The target was a DUF1492 domain-containing protein from Bacillota, possibly a single domain of it.

Target sequence: MTAKEFLNQAYRLDQRIQSKIEQLNSLNTLATKATSTLSHMPKNPNKATSTMENTICKIIDLQHEINKDIDRLVDLKTEIVTAIKSVENKEYQTLLEKRYLCFETWEQIAVDMNYSLRWTHNLHGKALNDLSRNIN

Starting binder, a 91-residue minibinder: SNNEKLSEAEIERAVEALMKEAKKLFKDVGKSPNKVLKAAEALVDSFIEKRDATDNPSIREIYIRAIYGAIDLALERVDEIEEEAEEEAAN

Predicted starting complex, target first:
């Protein structure tokens, strides 16, 4: 995996985490829907009760799986942040933070750092090369 | 297991195909809430098995979504059956 490929994982990572949180919210709604729907069935048929319990267990198991996905994505975010923060050259570190943690455009980065757009892209290449030694 | 990363559109298309099959299954078992829920249980167990058979995150995501989609469709079908029964009793 290249340094650029590694850092690009951050670009959509907050959106992926948010999508997983929305899946959990949908499952909470589904649990409520399951309880309401099944309450209209005859009480105490042995097989209907077993099916209801199994349905609720599947929702709970799925919530657990989604929470594991969220933990993995948060760990990935931490790894990316840690890798950027480990770059000793402060100029490279600042550029990488603005691009991959703040999601600034190249034009905004150039303005913020008081550089030309051409130099900003040149500096990005140097910063990626430096980072490659830290993630391998 | 397969190590291919799928786009969001590819994942959504795969889930949609599974949901079409689930919807047909829940209609085909007839107008019985218990049969629908039993069919849903069997289908969800199959999706769990397929999810657990792979380390590919994209394939796991397909089956995660398929599980809750199948449960939602089964509950929808149960509500349809009960609503139709209530309408017939009222007439």
């Amino acid at each position: 995996m290249t340094a650029k490929e590694f850092l690009n994982q951050a670009y959509r990572l907050d959106q992926r985490i948010q999508s997983k949180i929305e899946q959990l919210n949908s499952l909470n709604t589904l649990a409520t829907k399951a309880t309401s729907t099944l309450s209209h069935m005859p009480k105490n048929p042995n097989k209907a009760t077993s099916t209801m319990e199994n349905t609720i267990c599947k929702i709970i198991d799925l919530q657990h799986e989604i929470n594991k996905d969220i933990d993995r994505l948060v760990d990935l975010k931490t790894e990316i942040v840690t890798a950027i923060k480990s770059v000793e050259n402060k100029e490279y570190q600042t550029l990488l933070e603005k691009r991959y943690l703040c999601f600034e455009t190249w034009e905004q980065i150039a303005v913020d750092m008081n550089y030309s757009l051409r130099w900003t892209h040149n500096l990005h290449g140097k910063a990626l090369n430096d980072l490659s030694r830290n993630i391998n | 297991s397969n190590n291919e990363k799928l786009s969001e559109a590819e994942i959504e298309r795969a889930v949609e195909a599974l949901m079409k099959e689930a919807k047909k299954l829940f209609k085909d078992v007839g107008k019985s809430p218990n049969k629908v829920l039993k069919a849903a249980e069997a289908l969800v167990d199959s999706f769990i098995e397929k999810r657990d058979a792979t380390d590919n995150p994209s394939i796991r995501e397909i089956y995660i979504r398929a599980i809750y989609g199948a449960i939602d469709l089964a509950l929808e079908r149960v509500d349809e059956i009960e609503e139709e029964a209530e309408e017939e009793a009222a007439n």

The site was mostly helical, with a nonpolar stretch including target L27, L30, L62 and I66, and charged groups on target K20, K33, K58 and E65. Helix 3 of the starting binder laid I64, I67, Y68 and I71 along the nonpolar stretch, while helix 2 met target M41, T51, N54 and K58. All structures and binding effects described here were predicted by computation, and none was measured.

Design 1 introduced L37->F/I71->S/L75->E and scored below the starting binder, which remained the baseline. The binder shifted on its target. L37 had rested against target M41 and T51, whereas F37 lay against target Q23, S26, L27 and L30. Position 75 left target K33, A34 and T37, its glutamate forming a hydrogen bond to target T55 and a salt bridge to K58. S71 only grazed target L30. Making two nonpolar positions polar may have favored the shift, though the larger ring could also have contributed.

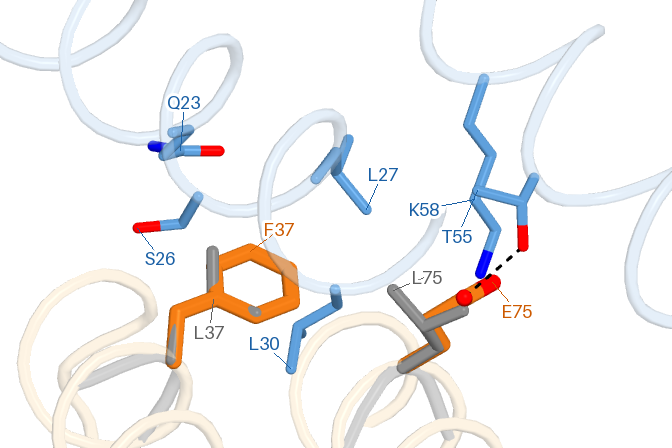
L75->E and L37->F, with the old binder laid onto the new pose, showing old side chains in gray, new ones in orange and target Q23, S26, L27, L30, T55 and K58 in blue. These views use one predicted model apiece and draw its polar contacts as dashes; the discussion ignores those that don't recur across predictions.

With L37->K/R51->L/D72->E, design 2 scored far below the baseline. The binder could not be placed reliably. Previously, D72 had touched target L30 and paired with K33, while R51 had scarcely reached the target. Putting a charge where L37 had met target M41 and T51 was one plausible cost, but the changes could not be separated.

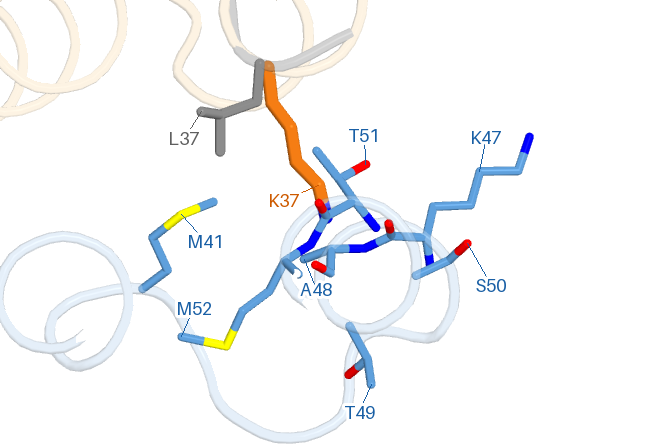
L37->K laid onto the earlier pose, near target M41, K47, T51 and M52.

Design 3 carried Y68->L alone and scored about level with the baseline, so it was not kept. Leucine contacted target Q23, L27 and L62 just as tyrosine had, suggesting that neither the aromatic ring nor its hydroxyl was essential.

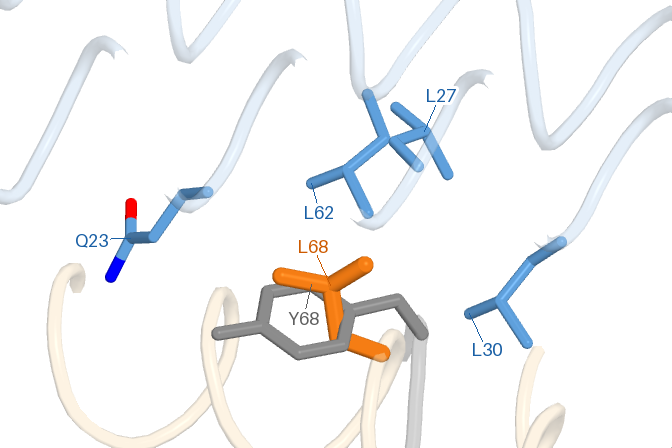
Y68->L beside target Q23, L27, L30 and L62.

In design 4, Y68->T, the modelled interface deteriorated. Threonine still touched target L27 but no longer reached Q23 or L62. Being short, polar and branched near the backbone, it probably suited this largely nonpolar patch less well than tyrosine or leucine.

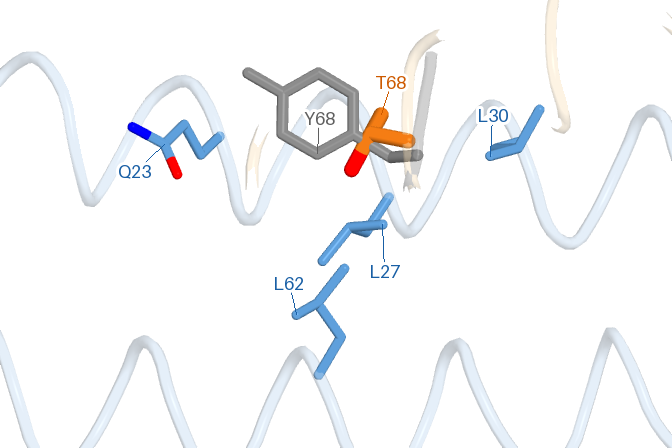
Y68->T beside target Q23, L27, L30 and L62.

Design 5 combined D45->S/E61->N/Y68->I and scored far below the baseline. No dependable binding arrangement emerged. Two salt bridges had lost their acidic partner, binder D45 for target K58 and binder E61 for target K20, and the side chain facing target L27 had changed shape. Any of these could have mattered.

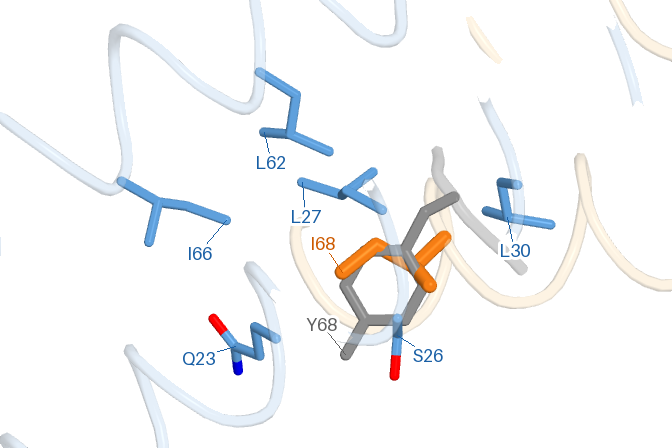
Y68->I among target Q23, S26, L27, L30, L62 and I66.

V44->Q was the only change in design 6, and the modelled interface deteriorated sharply. V44, on helix 2, had packed against target K58; with glutamine, the binder's placement became uncertain. Lysine has a hydrocarbon stem beneath its charged tip, and a compact nonpolar neighbor probably fitted there better than a longer, polar one.

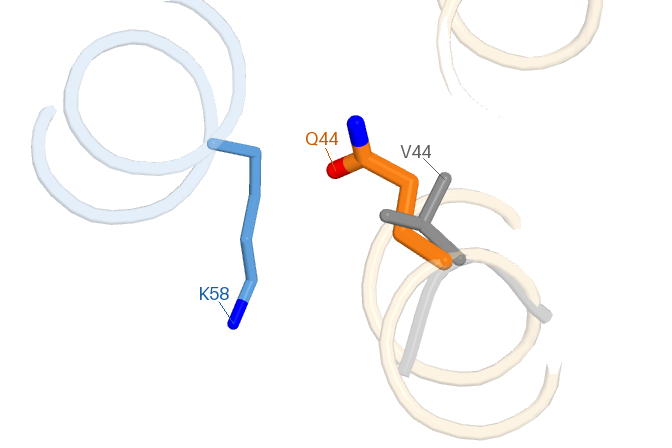
V44->Q laid onto the earlier pose, next to target K58.

Design 7 introduced N34->E/Y68->L/E87->A and scored above the baseline. On helix 2, N34 had only brushed target M41, whereas E34 lay against target K47 and formed a salt bridge with it. L68 retained contact with target L27, and position 87 had no lasting contact before or after. Since Y68->L alone had been neutral, the new charge pair was a plausible explanation, though it was never tested separately. All three changes were carried into the new baseline.

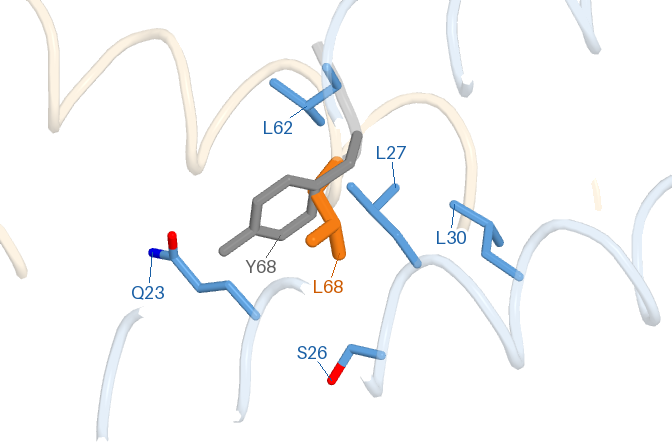
Y68->L with target Q23, S26, L27, L30 and L62.

Design 8, P33->D/L37->Q/V78->T, scored below this baseline. All three original residues had touched M41 in a target loop, and none of their replacements did. Q37 also lost target L38 while keeping T51, and T78 hardly reached target T37. Together, the polar replacements appeared to give up useful nonpolar packing.

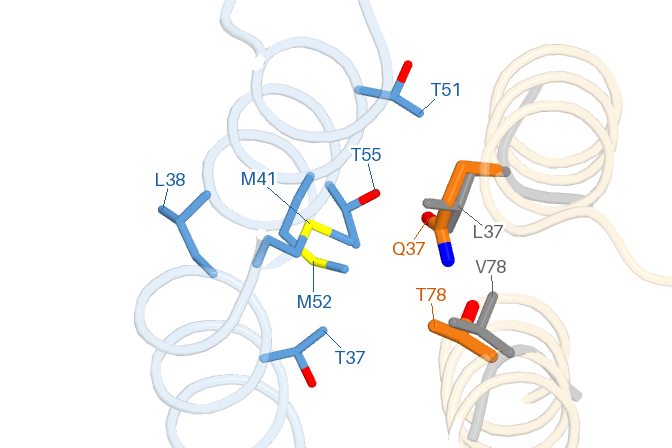
L37->Q and V78->T near target T37, L38, M41, T51, M52 and T55.

With D45->M/R60->S/L68->I in design 9, the modelled interface deteriorated. M45 still lay against target K58 but could not pair with its charge, and S60 lost the salt bridge to target E65. I68 touched target Q23 and L27. Binder D79 gained a salt bridge to target K33, but this apparently did not offset the lost charge pairs and reduced packing at binder I64 and L75.

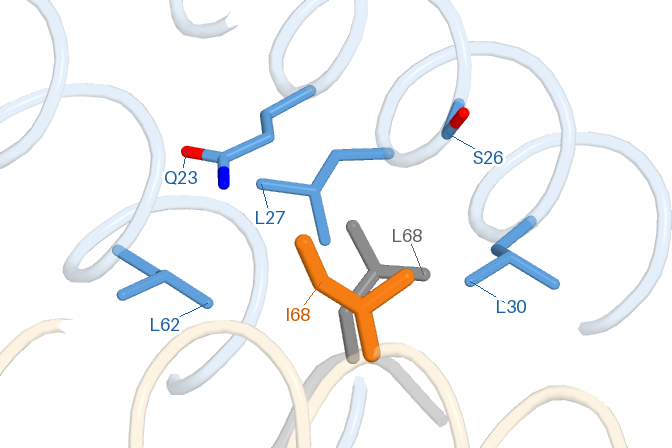
L68->I facing target Q23, S26, L27, L30 and L62.

Design 10 carried I48->E alone, and the modelled interface improved. On helix 2, glutamate preserved the isoleucine's packing against target K58 and added a salt bridge to it, despite the nearby negative charge of target D61. Its combination of reach and charge may have suited this spot. Other contacts moved too, so the benefit was not necessarily local: binder I71 traded target L30 for K58, binder L75 gained target M52, and binder D79 paired with target K33. E48 joined the baseline.

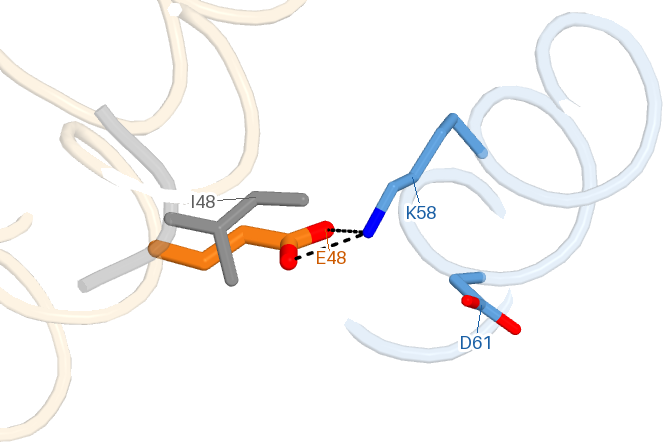
I48->E beside target K58 and D61.

Design 11, E61->Q, scored far below the baseline. On helix 3, E61 had formed a salt bridge with target K20 and a hydrogen bond with Q23, while sitting near the acidic target D69. Glutamine had a similar size but no charge, and left the binder without a reliable placement. Attraction to target K20 therefore seemed to outweigh any repulsion from target D69.

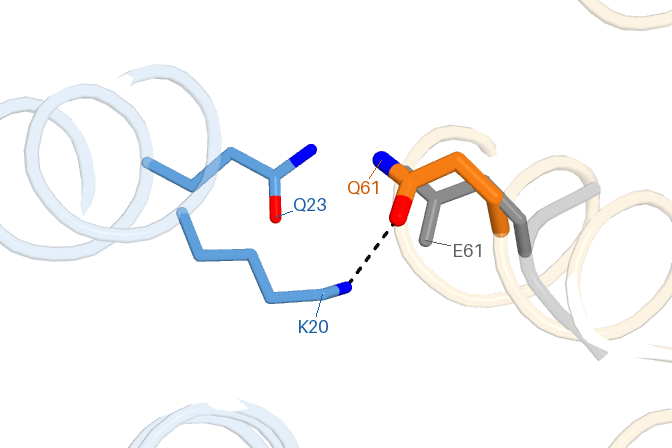
E61->Q beside target K20 and Q23.

After I71->H in design 12, the modelled interface deteriorated severely. I71 had sat against target K58 and I59, and the variant found no convincing position on the target. A flat, polar ring was probably a poor match for the space occupied by the aliphatic side chain.

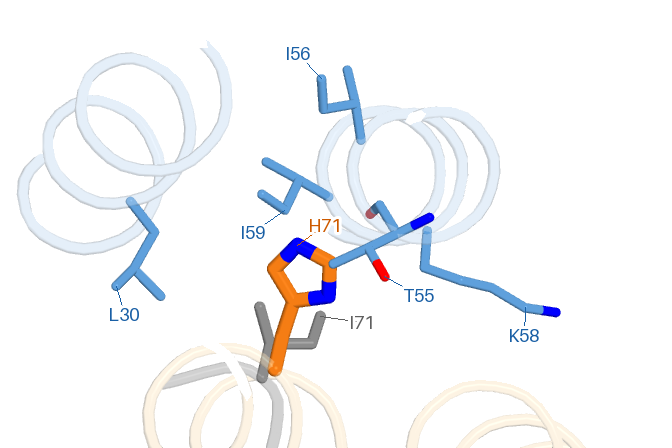
I71->H laid onto the earlier pose, among target L30, T55, I56, K58 and I59.

Design 13 combined K38->A/E48->A/R51->S and scored far below the baseline. These helix 2 residues had contacted target T51, K58 and E65, respectively. Once they were shortened, the binder shifted, positions 48 and 51 made no lasting contact, and A38 merely grazed target S26. Removing several supports along one helix probably unsettled it, though no single loss could be blamed.

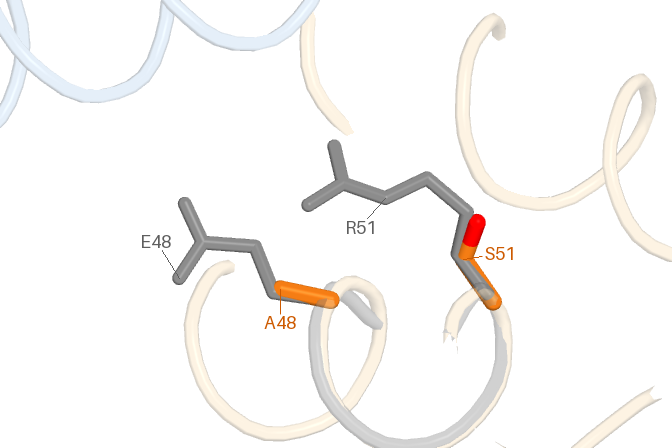
E48->A and R51->S, with the old binder laid onto the new pose and no target residue near enough to draw.

In design 14, E48->D, the modelled interface deteriorated greatly. Aspartate kept both the packing and the salt bridge with target K58, so the local contacts did not explain the result. Elsewhere, binder L68, I71 and L75 lost target S26, K58 and L30, respectively, while other contacts formed. The shorter side chain may have required a less favorable seating of the helices.

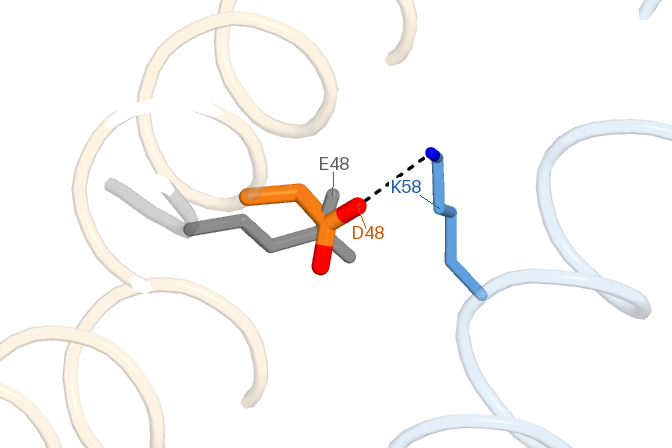
E48->D next to target K58.

E82->Y, in design 15, left the modelled interface about as good as before and was not carried forward. On helix 3, E82 had only skimmed target T37 and M41, whereas tyrosine packed against target M41 and P42. The added contact brought no evident gain in predicted binding.

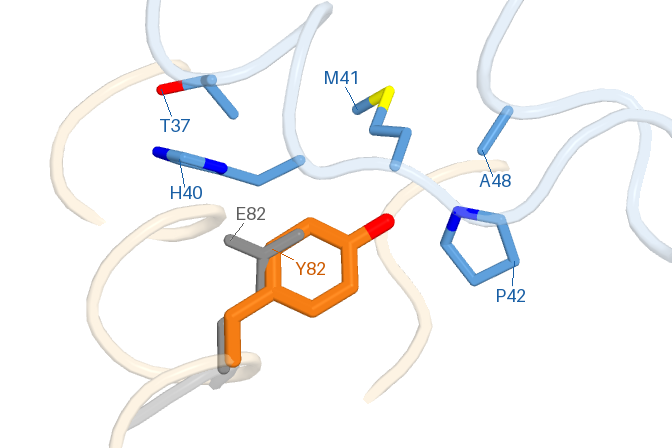
E82->Y near target T37, H40, M41, P42 and A48.

Design 16 introduced L37->I/E48->N/I67->T and scored about the same as the baseline, which stayed in place. I37 kept target T51 and exchanged M52 for L38, T67 still touched target L62, and N48 had no persistent contact. Binder E41 lost its hydrogen bond to target N54, while binder P33 and I64 gained packing on target M41 and L62. Those gains may have compensated; in this combination, at least, the salt bridge from position 48 was dispensable.

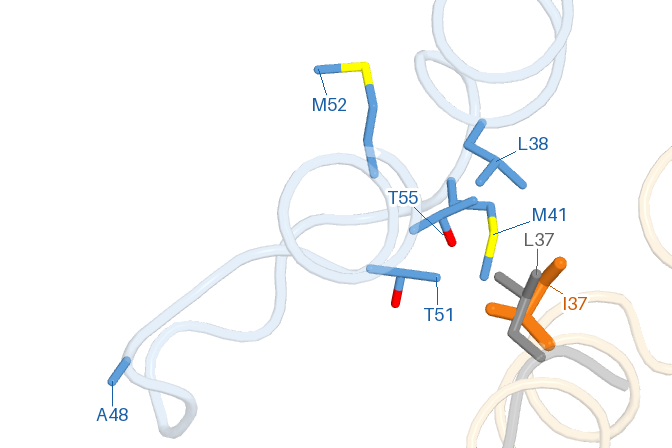
L37->I among target L38, M41, A48, T51, M52 and T55.

With P33->L/L68->F/L75->Q, design 17 scored far below the baseline. The binder adopted a different pose. Position 68 left target Q23, S26 and L27 for a patch including A34, T37 and M52, and position 75 left target L30, A34 and M52 for K58. L33 only brushed target Q23, where proline had made no steady contact. Since tyrosine had been tolerated at 68, losing the nonpolar L75 was a plausible contributor, but it was not isolated.

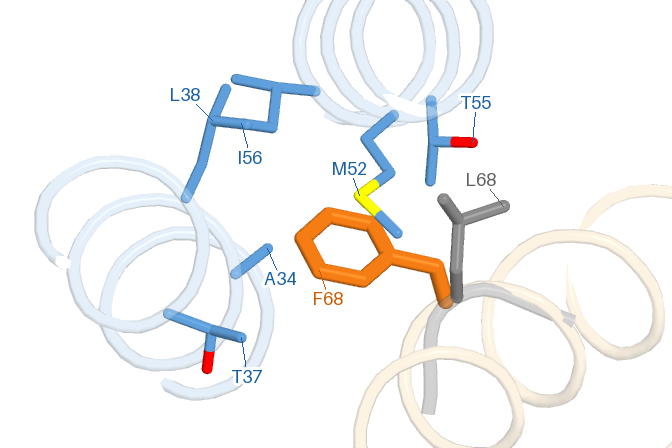
L68->F, with the old binder laid onto the new pose, near target A34, T37, L38, M52, T55 and I56.

The best overall was design 10, carrying N34->E/I48->E/Y68->L/E87->A. It scored far above the starting binder, and its interface was predicted with confidence.

Final sequence: SNNEKLSEAEIERAVEALMKEAKKLFKDVGKSPEKVLKAAEALVDSFEEKRDATDNPSIREIYIRAILGAIDLALERVDEIEEEAEAEAAN

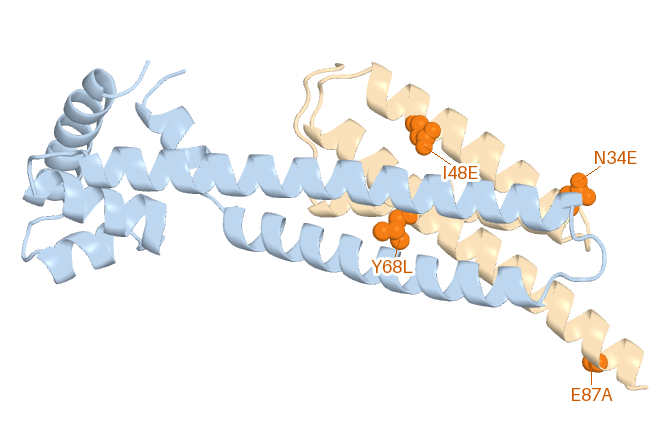
The whole final complex, with the target in pale blue, the binder in pale orange and side chains that differ from the start as orange spheres.

The predictions favored a nonpolar face on binder helix 3: I64 against target I66, I67 against target L62, L68 against target L27, I71 against target K58 and I59, and L75 against target L30, A34 and M52. Position 68 accepted leucine or tyrosine, and 67 tolerated threonine in one combination. Complementary charges flanked this face, with the clearest evidence for binder E61 opposite target K20, alongside binder R60 and D79 opposite target E65 and K33.

On helix 2, the predictions favored surrounding target K58 with a compact V44 and acidic D45 and E48, with leucine or isoleucine at 37 against target T51 and, less certainly, glutamate at 34 near target K47. They argued against glutamine at 44 or 61, threonine at 68, histidine at 71, and removing several salt bridges or nonpolar contacts at once. They also disfavored aspartate at 48, where keeping the charge without glutamate's length was not enough to preserve predicted binding.